The target is an archaeal threonyl/alanyl tRNA synthetase SAD domain-containing protein: MKPNEGRLQTGEHILAKILENKIINCKVRIAKFFSDYGEVEFLTTYDLRKIPLEDLNFEINKIVKSNLNVNIQIFNKMEIKDFEKLRVNKELEKIRIVSIGDFDSRPCGDPHINKTLEIGNFYVEKIKRVGNNRYRITFRVE

The starting design is a 73-residue minibinder: QPTAEEILVMMGELYQNYQKALAAAKKAGDTARVKAAEDFYDEEKYRLYALLRLADGDEDEDEREARRRRQRQ

Here is the predicted structure of the unmutated complex.
């Protein structure tokens, strides 16, 4: 596990939830995590470049500073309402769900921190259009 | 050479295999196997990231659009 992966992973979940709440049919294509930064691609017809980075970073930081609990639970697929709508391999019998307070819950098999305040300084650095209806957001931790 | 879609499928399979290996290692209390599973997943993940970048192409959409404008002149 890379030293900042939990910070980046949990921060990416917050970023994804903020955008999914603001934008109908905005969904994560892939997230990549490196040593001190990551990249997440979204599929959406909305031009994500129109979002002021300062506003986006303010919203993220607000959730970070709320110091929400990050809980990991493993469910049998039969315990999950609307399992067929989850973006997971449908052949899995057990699904790991990462919840950030009441703010977000989503499947994730990767490391996370325990409380959102542990994310520290997380910020979106840039938003690029990288294809038709496809955007790449670069985010960092310090 | 795999397509972007094939690479995304491969990433899902890597994750699934990793979770199975990790769970088995943890159930056995075998910390060396836990570390080996984590190291393998990490190494393969970055290899697939690189392949996906190549399959997607790295050209910025703004750069592609500028090139198209020059071609229309």
């Amino acid at each position: 596990m890379k030293p900042n992966e939990g910070r980046l992973q949990t921060g990416e979940h917050i970023l994804a939830k903020i955008l999914e709440n603001k934008i109908i049919n905005c969904k994560v294509r892939i997230a990549k995590f490196f040593s001190d930064y990551g990249e997440v691609e979204f599929l959406t017809t909305y031009d994500l470049r129109k979002i002021p980075l300062e506003d986006l970073n303010f919203e993220i930081n607000k959730i970070v500073k709320s110091n929400l609990n990050v809980n990991i639970q493993i469910f049998n697929k039969m315990e999950i309402k609307d399992f067929e709508k989850l973006r997971v391999n449908k052949e899995l019998e057990k699904i790991r769900i990462v919840s950030i307070g009441d703010f977000d819950s989503r499947p994730c098999g990767d490391p996370h921190i325990n409380k959102t305040l542990e994310i520290g300084n997380f910020y979106v650095e840039k938003i690029k259009r990288v294809g038709n209806n496809r955007y790449r957001i670069t985010f960092r931790v310090e | 050479q795999p397509t972007a879609e094939e690479i995304l499928v491969m990433m899902g399979e890597l994750y699934q295999n990793y979770q199975k290996a990790l769970a088995a290692a943890k159930k056995a209390g075998d910390t060396a196997r836990v570390k080996a599973a984590e190291d393998f997943y990490d190494e393969e993940k970055y290899r697939l990231y690189a392949l996906l970048r190549l399959a997607d192409g790295d050209e910025d959409e703004d750069e592609r659009e500028a090139r198209r404008r020059r071609q229309r002149q």

The site is mostly strands and loops, with hydrophobic Ile30 among many basic residues, including Lys2, Arg29, Lys32, Arg129, Arg134 and Arg136. The binder's first two helices cover target Ile30 with Leu8, Met11 and Leu52. Helix 2 also supplies salt bridges, and an acidic loop leading into helix 3 meets target Lys128 and Arg129. All structures and binding changes here are computed, not measured. Each design is compared with its parent, the best design so far.

Against the starting parent, binder mutations Tyr46 to Asp and Arg72 to Gln are predicted to make a better binder. In helix 2, Tyr46 lies against target Lys2 and Phe34 and hydrogen-bonds to the Phe33 backbone. Asp trades those contacts for salt bridges to target Lys2 and Lys32, while binder Tyr49 switches its hydrogen bond to target Glu39. Position 72 makes no lasting contact, so charge pairing is the likelier explanation, though it isn't isolated. Both mutations carry forward.

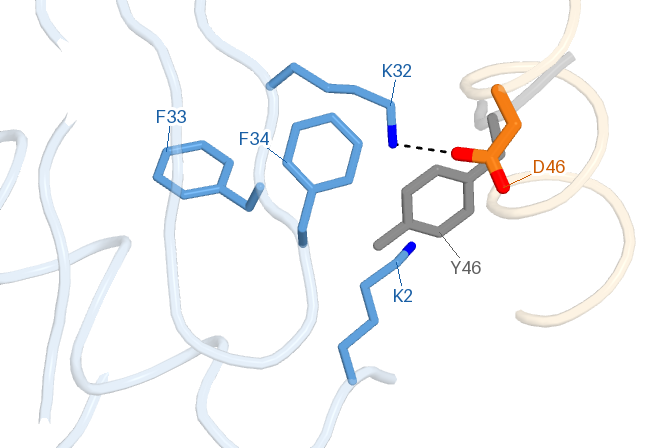
Tyr46 to Asp, with the old side chain gray, the new one orange, and target Lys2, Lys32, Phe33 and Phe34 blue. Dashes in these pictures mark polar contacts in a single prediction; the text follows the consensus of the predictions, so the two can differ.

From what the model says, Glu13 to Ile with Gln16 to Ala likely enhances binding. Both sit in helix 1. Position 13 has no stable target contact either way, and Ala16 touches target Asn89 and Leu92 just as Gln does, so the contacts don't explain the gain. Both are kept.

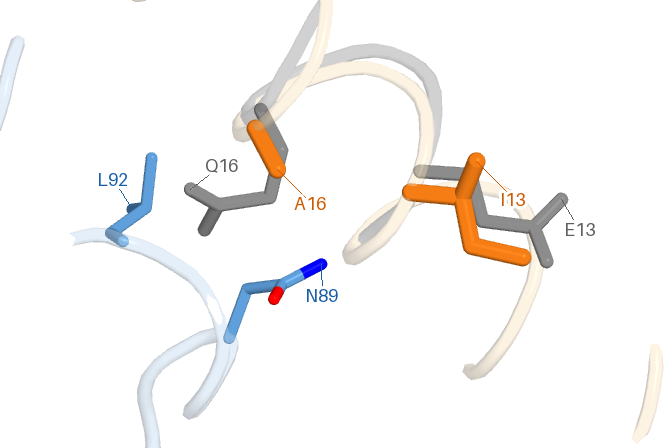
Gln16 to Ala and Glu13 to Ile, with target Asn89 and Leu92.

For binding to the target, Asp42 to Glu with Asp60 to Thr is predicted to be very harmful. In the parent, Asp42 hydrogen-bonds to the backbone of target Met1, and loop residue Asp60 pairs with target Lys128. Lengthening one acid and removing the other leaves no reliably modelled complex, so the parent stays.

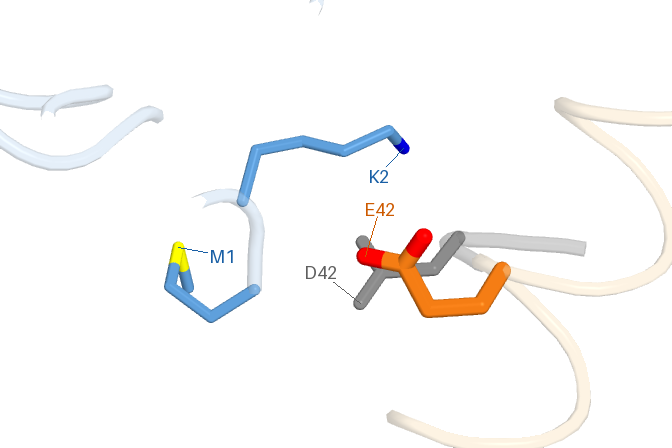
Asp42 to Glu, overlaid on the parent's pose, with target Met1 and Lys2.

With Leu8 to Tyr and Asp39 to Glu, predicted affinity sinks far below the parent's. Leu8 rests on target Ile30, whereas binder Asp39 has no regular partner. The variant can't be placed with confidence, but a bulky ring may fit poorly where leucine sits. Neither mutation is kept.

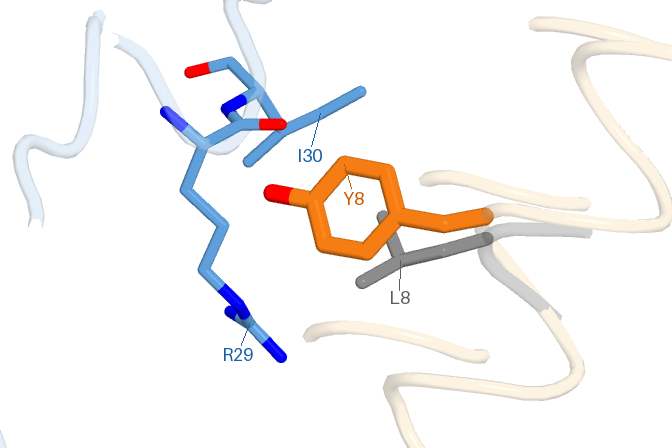
Leu8 to Tyr, overlaid on the parent's pose, with target Arg29 and Ile30.

Against the parent, Glu59 to Lys with Asp62 to Phe is predicted to leave a much poorer binder. Glu59 only grazes target Val130, but Asp62 in helix 3 forms a salt bridge with target Arg49. No convincing binding mode emerges, plausibly because the pair strips negative charge from a segment facing arginines. Both are dropped.

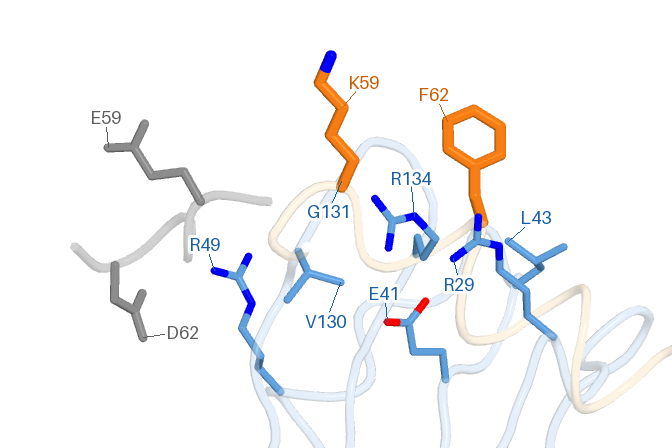
Asp62 to Phe and Glu59 to Lys on the parent's pose, with target Arg29, Glu41, Leu43, Arg49, Val130, Gly131 and Arg134.

According to the model, Leu8 to Ala with Glu61 to Asp likely diminishes binding. Asp61 keeps the backbone hydrogen bond to target Arg129 and adds a salt bridge to it. However, Ala8 no longer reaches target Ile30, the binder shifts, and its Met11 leaves Ile30 too. The lost hydrophobic contact may outweigh the new ion pair, and the parent stands.

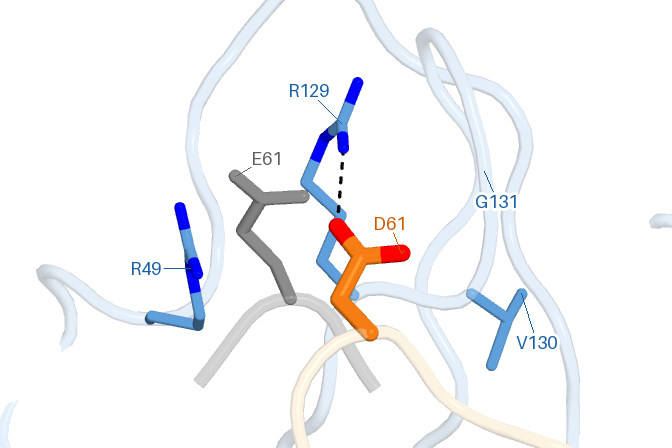
Glu61 to Asp, with target Arg49, Arg129, Val130 and Gly131.

For binding, Asp42 to Glu alone is computed to be harmful. The longer acid exchanges the hydrogen bond to target Met1 for a salt bridge to Lys2. The binder also moves, separating its Tyr15 from target Gly109 and its Ala16 from target Asn89. In this parent, the bridge seems to come at helix 1's expense, and the mutation is not kept.

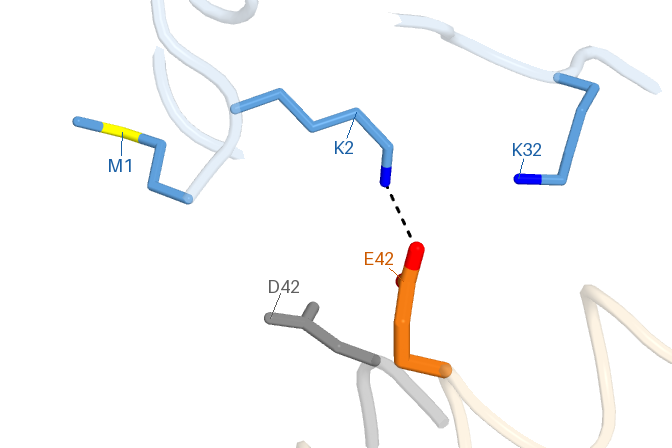
Asp42 to Glu, with target Met1, Lys2 and Lys32.

The Asp60 to Thr variant's predicted affinity falls far below the parent's. Neutral, branched threonine can't reproduce the salt bridge to target Lys128 and may also reshape the loop, though there is no trustworthy structure to check. This mutation could by itself account for the large loss when paired with Glu42. Asp60 stays.

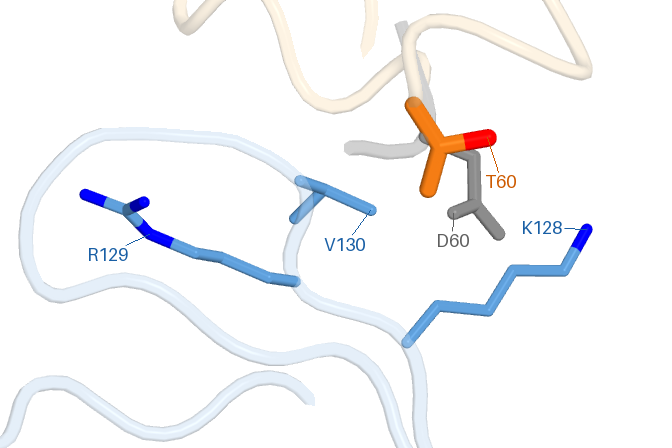
Asp60 to Thr, overlaid on the parent's pose, with target Lys128, Arg129 and Val130.

Compared with the parent, Ala16 to Lys with Asp58 to Leu is expected to give a far poorer binder. Loop residue Asp58 bridges target Arg134 and Arg136, which leucine cannot do, while Lys16 puts a long, charged chain where alanine meets target Asn89 and Leu92. Either could explain why the variant finds no dependable placement. Neither carries forward.

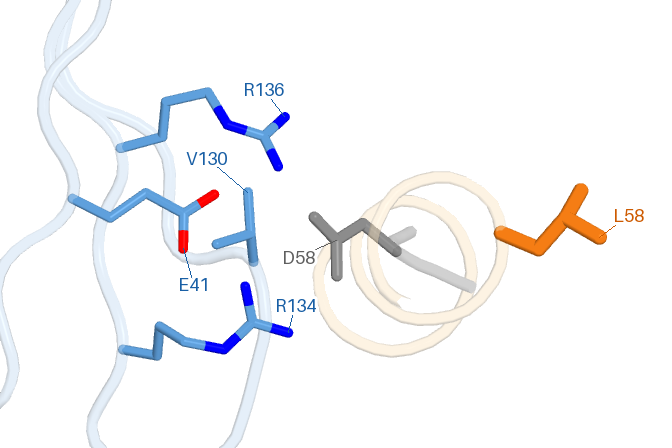
Asp58 to Leu on the parent's pose, with target Glu41, Val130, Arg134 and Arg136.

The model suggests that Tyr49 to Gln with Asp60 to Glu greatly diminishes binding. Binder Tyr49 lies across target Ile30 and Lys32 and hydrogen-bonds to Glu39, and glutamine lacks its broad ring. Glu60 preserves the charge that pairs with target Lys128 but changes its reach. The complex is too uncertain to interpret, and both mutations are discarded.

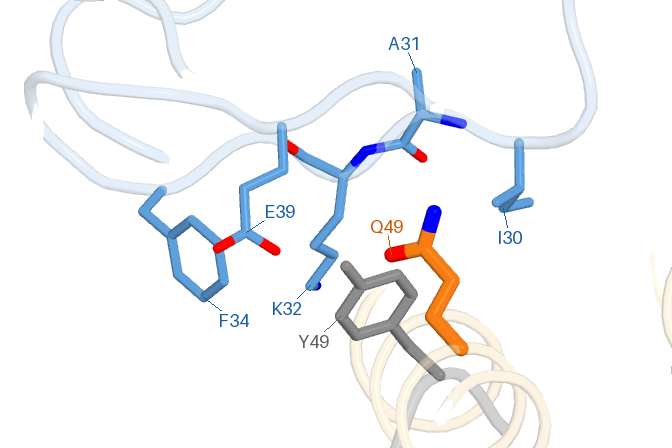
Tyr49 to Gln on the parent's pose, with target Ile30, Ala31, Lys32, Phe34 and Glu39.

For target binding, Leu8 to Ala with Tyr41 to Arg is predicted to be detrimental. Arg41 turns a glancing contact with target Asp110 into a salt bridge, but Ala8 gives up target Ile30, and binder Asp56 loses its bridge to target Arg29. Both Ala8 designs lose ground despite a new ion pair, which suggests that leucine matters. The parent is retained.

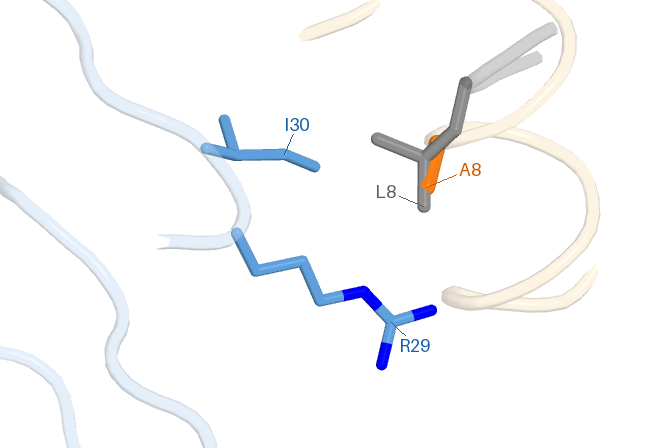
Leu8 to Ala, with target Arg29 and Ile30.

With Ala4 to Asn and Lys20 to Arg, modelled affinity drops far below the parent's. In the parent, these helix 1 residues merely brush target Arg29 and Leu92, respectively. The variant has no credible docked structure, and such light contacts don't explain so large a loss. Neither is kept.

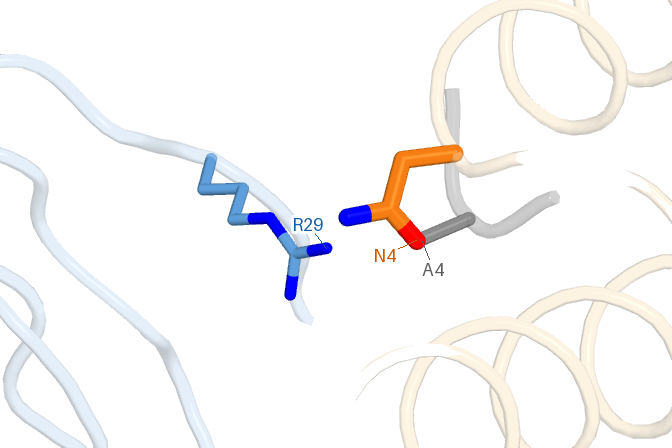
Ala4 to Asn, overlaid on the parent's pose, with target Arg29.

Against the parent, Tyr15 to Arg with Asp42 to Glu is predicted to make a far better binder. Arg15 gives up tyrosine's hydrogen bond and packing with target Gly109 and only skims Ile30. Glu42 pairs with target Lys2, despite sitting near target Glu5. Since Glu42 alone is unfavorable, the gain appears to need Arg15, by itself or in combination, although its contacts don't show why. Both carry forward.

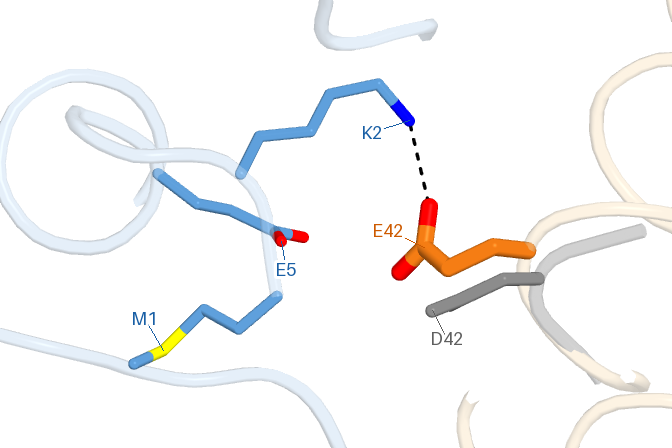
Asp42 to Glu, with target Met1, Lys2 and Glu5.

From what the model says, Glu43 to Asn with Gln71 to Glu likely has no real effect on binding. These positions, in helices 2 and 3, make no persistent target contact before or after. The parent stays.

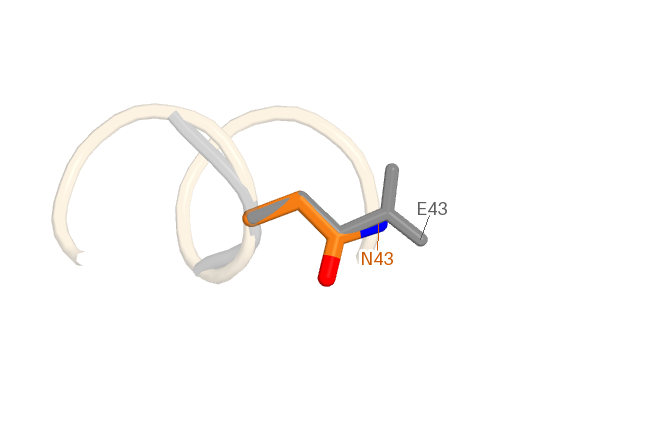
Glu43 to Asn, with no target residue close enough to draw.

For binding, Glu65 to Arg is predicted to be inconsequential. This helix 3 position goes from having no steady partner to sitting near target Arg49. Any repulsion seems small, perhaps because the flexible side chain can turn away. The mutation is not adopted.

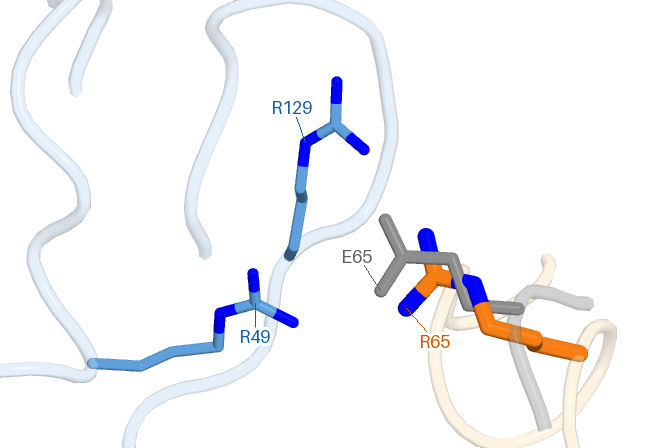
Glu65 to Arg, with target Arg49 and Arg129.

The Glu61 to Pro variant's computed affinity rises above the parent's. Proline loses the backbone hydrogen bond to target Arg129 but nestles against Arg129 and Gly131. In the adjoining loop, binder Glu59 gains a backbone hydrogen bond with target Val130, and Asp60 switches from target Lys128 to Arg49. Proline's rigidity at the start of helix 3 may favor this arrangement. It is kept.

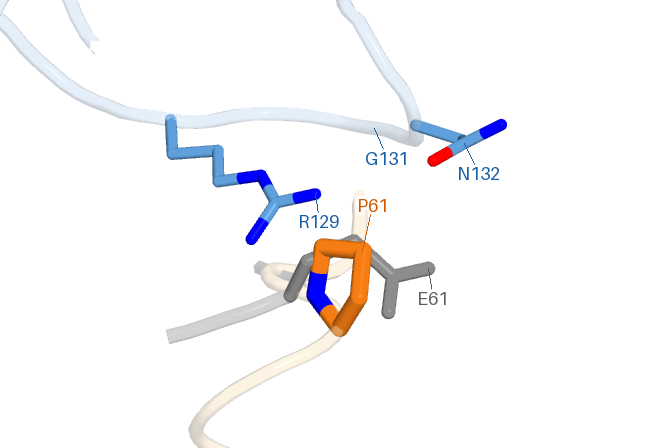
Glu61 to Pro, with the old binder laid onto the new pose beside target Arg129, Gly131 and Asn132.

Against the parent, Ala66 to Glu is predicted to leave binding essentially unchanged. Neither side chain engages the target from this helix 3 position, and a new contact between binder Lys20 and target Leu92 makes no evident difference. Extra negative charge apparently needs a partner to help. Ala66 stays.

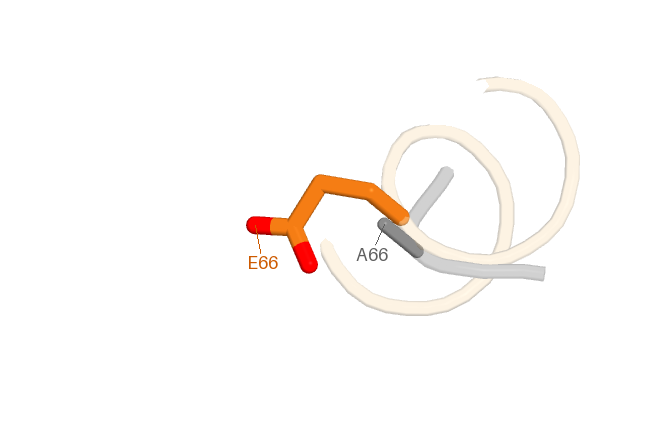
Ala66 to Glu, with no target residue near enough to show.

By the model's account, Lys27 to Ala with Asp46 to Tyr likely diminishes binding. Position 27 has no consistent target contact. Tyr46 recovers its original contacts but forfeits the salt bridge to target Lys32, and binder Tyr49 loses its hydrogen bond to target Glu39. This mirrors the earlier swap and strengthens the case for Asp46. Neither mutation is kept.

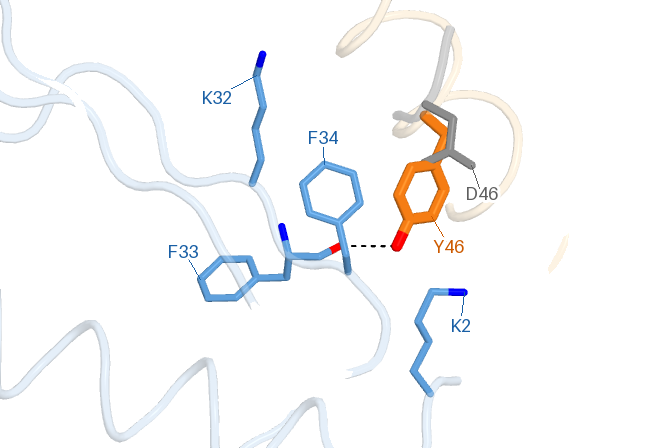
Asp46 to Tyr, with target Lys2, Lys32, Phe33 and Phe34.

The best design overall carries Ile13, Arg15, Ala16, Glu42, Asp46, Pro61 and Gln72, and is predicted to bind far better than the start: QPTAEEILVMMGILRANYQKALAAAKKAGDTARVKAAEDFYEEEKDRLYALLRLADGDEDPDEREARRRRQQQ

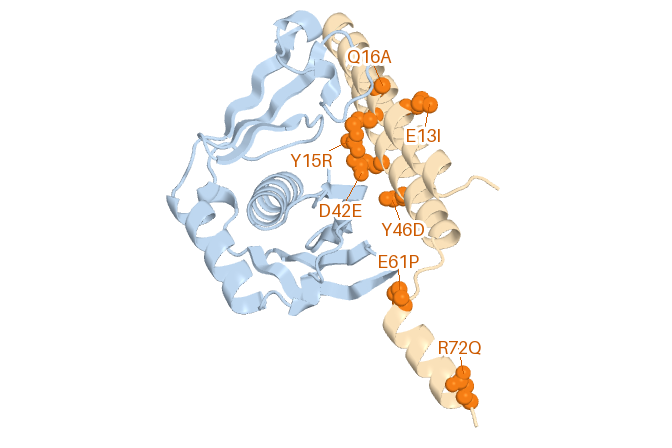
The final complex, with the target pale blue, the binder pale orange and side chains that differ from the start as orange spheres.

The predictions favor a binder that covers target Ile30 with aliphatic side chains (Leu8, Met11 and Leu52) and meets the surrounding basic residues with well-placed acids. That means Asp46 for target Lys32, Asp56 for Arg29 and Arg134, Asp58 for Arg134 and Arg136, and Asp60 and Asp62 for Arg49, with a rigid Pro61 between them. Binder Tyr49 and Arg53 engage target Glu39, while Gln19, Tyr41 and Lys45 make polar contacts with target Gly109, Asp110 and Glu5, respectively. Glu42 is favored only alongside Arg15.

The clearest thing to avoid is replacing Asp60 with a neutral residue such as threonine. On the less direct evidence of paired mutations, the predictions also argue against shrinking or enlarging Leu8, removing the Tyr49 ring, or putting hydrophobic residues in place of the acids at binder positions 46, 58 and 62.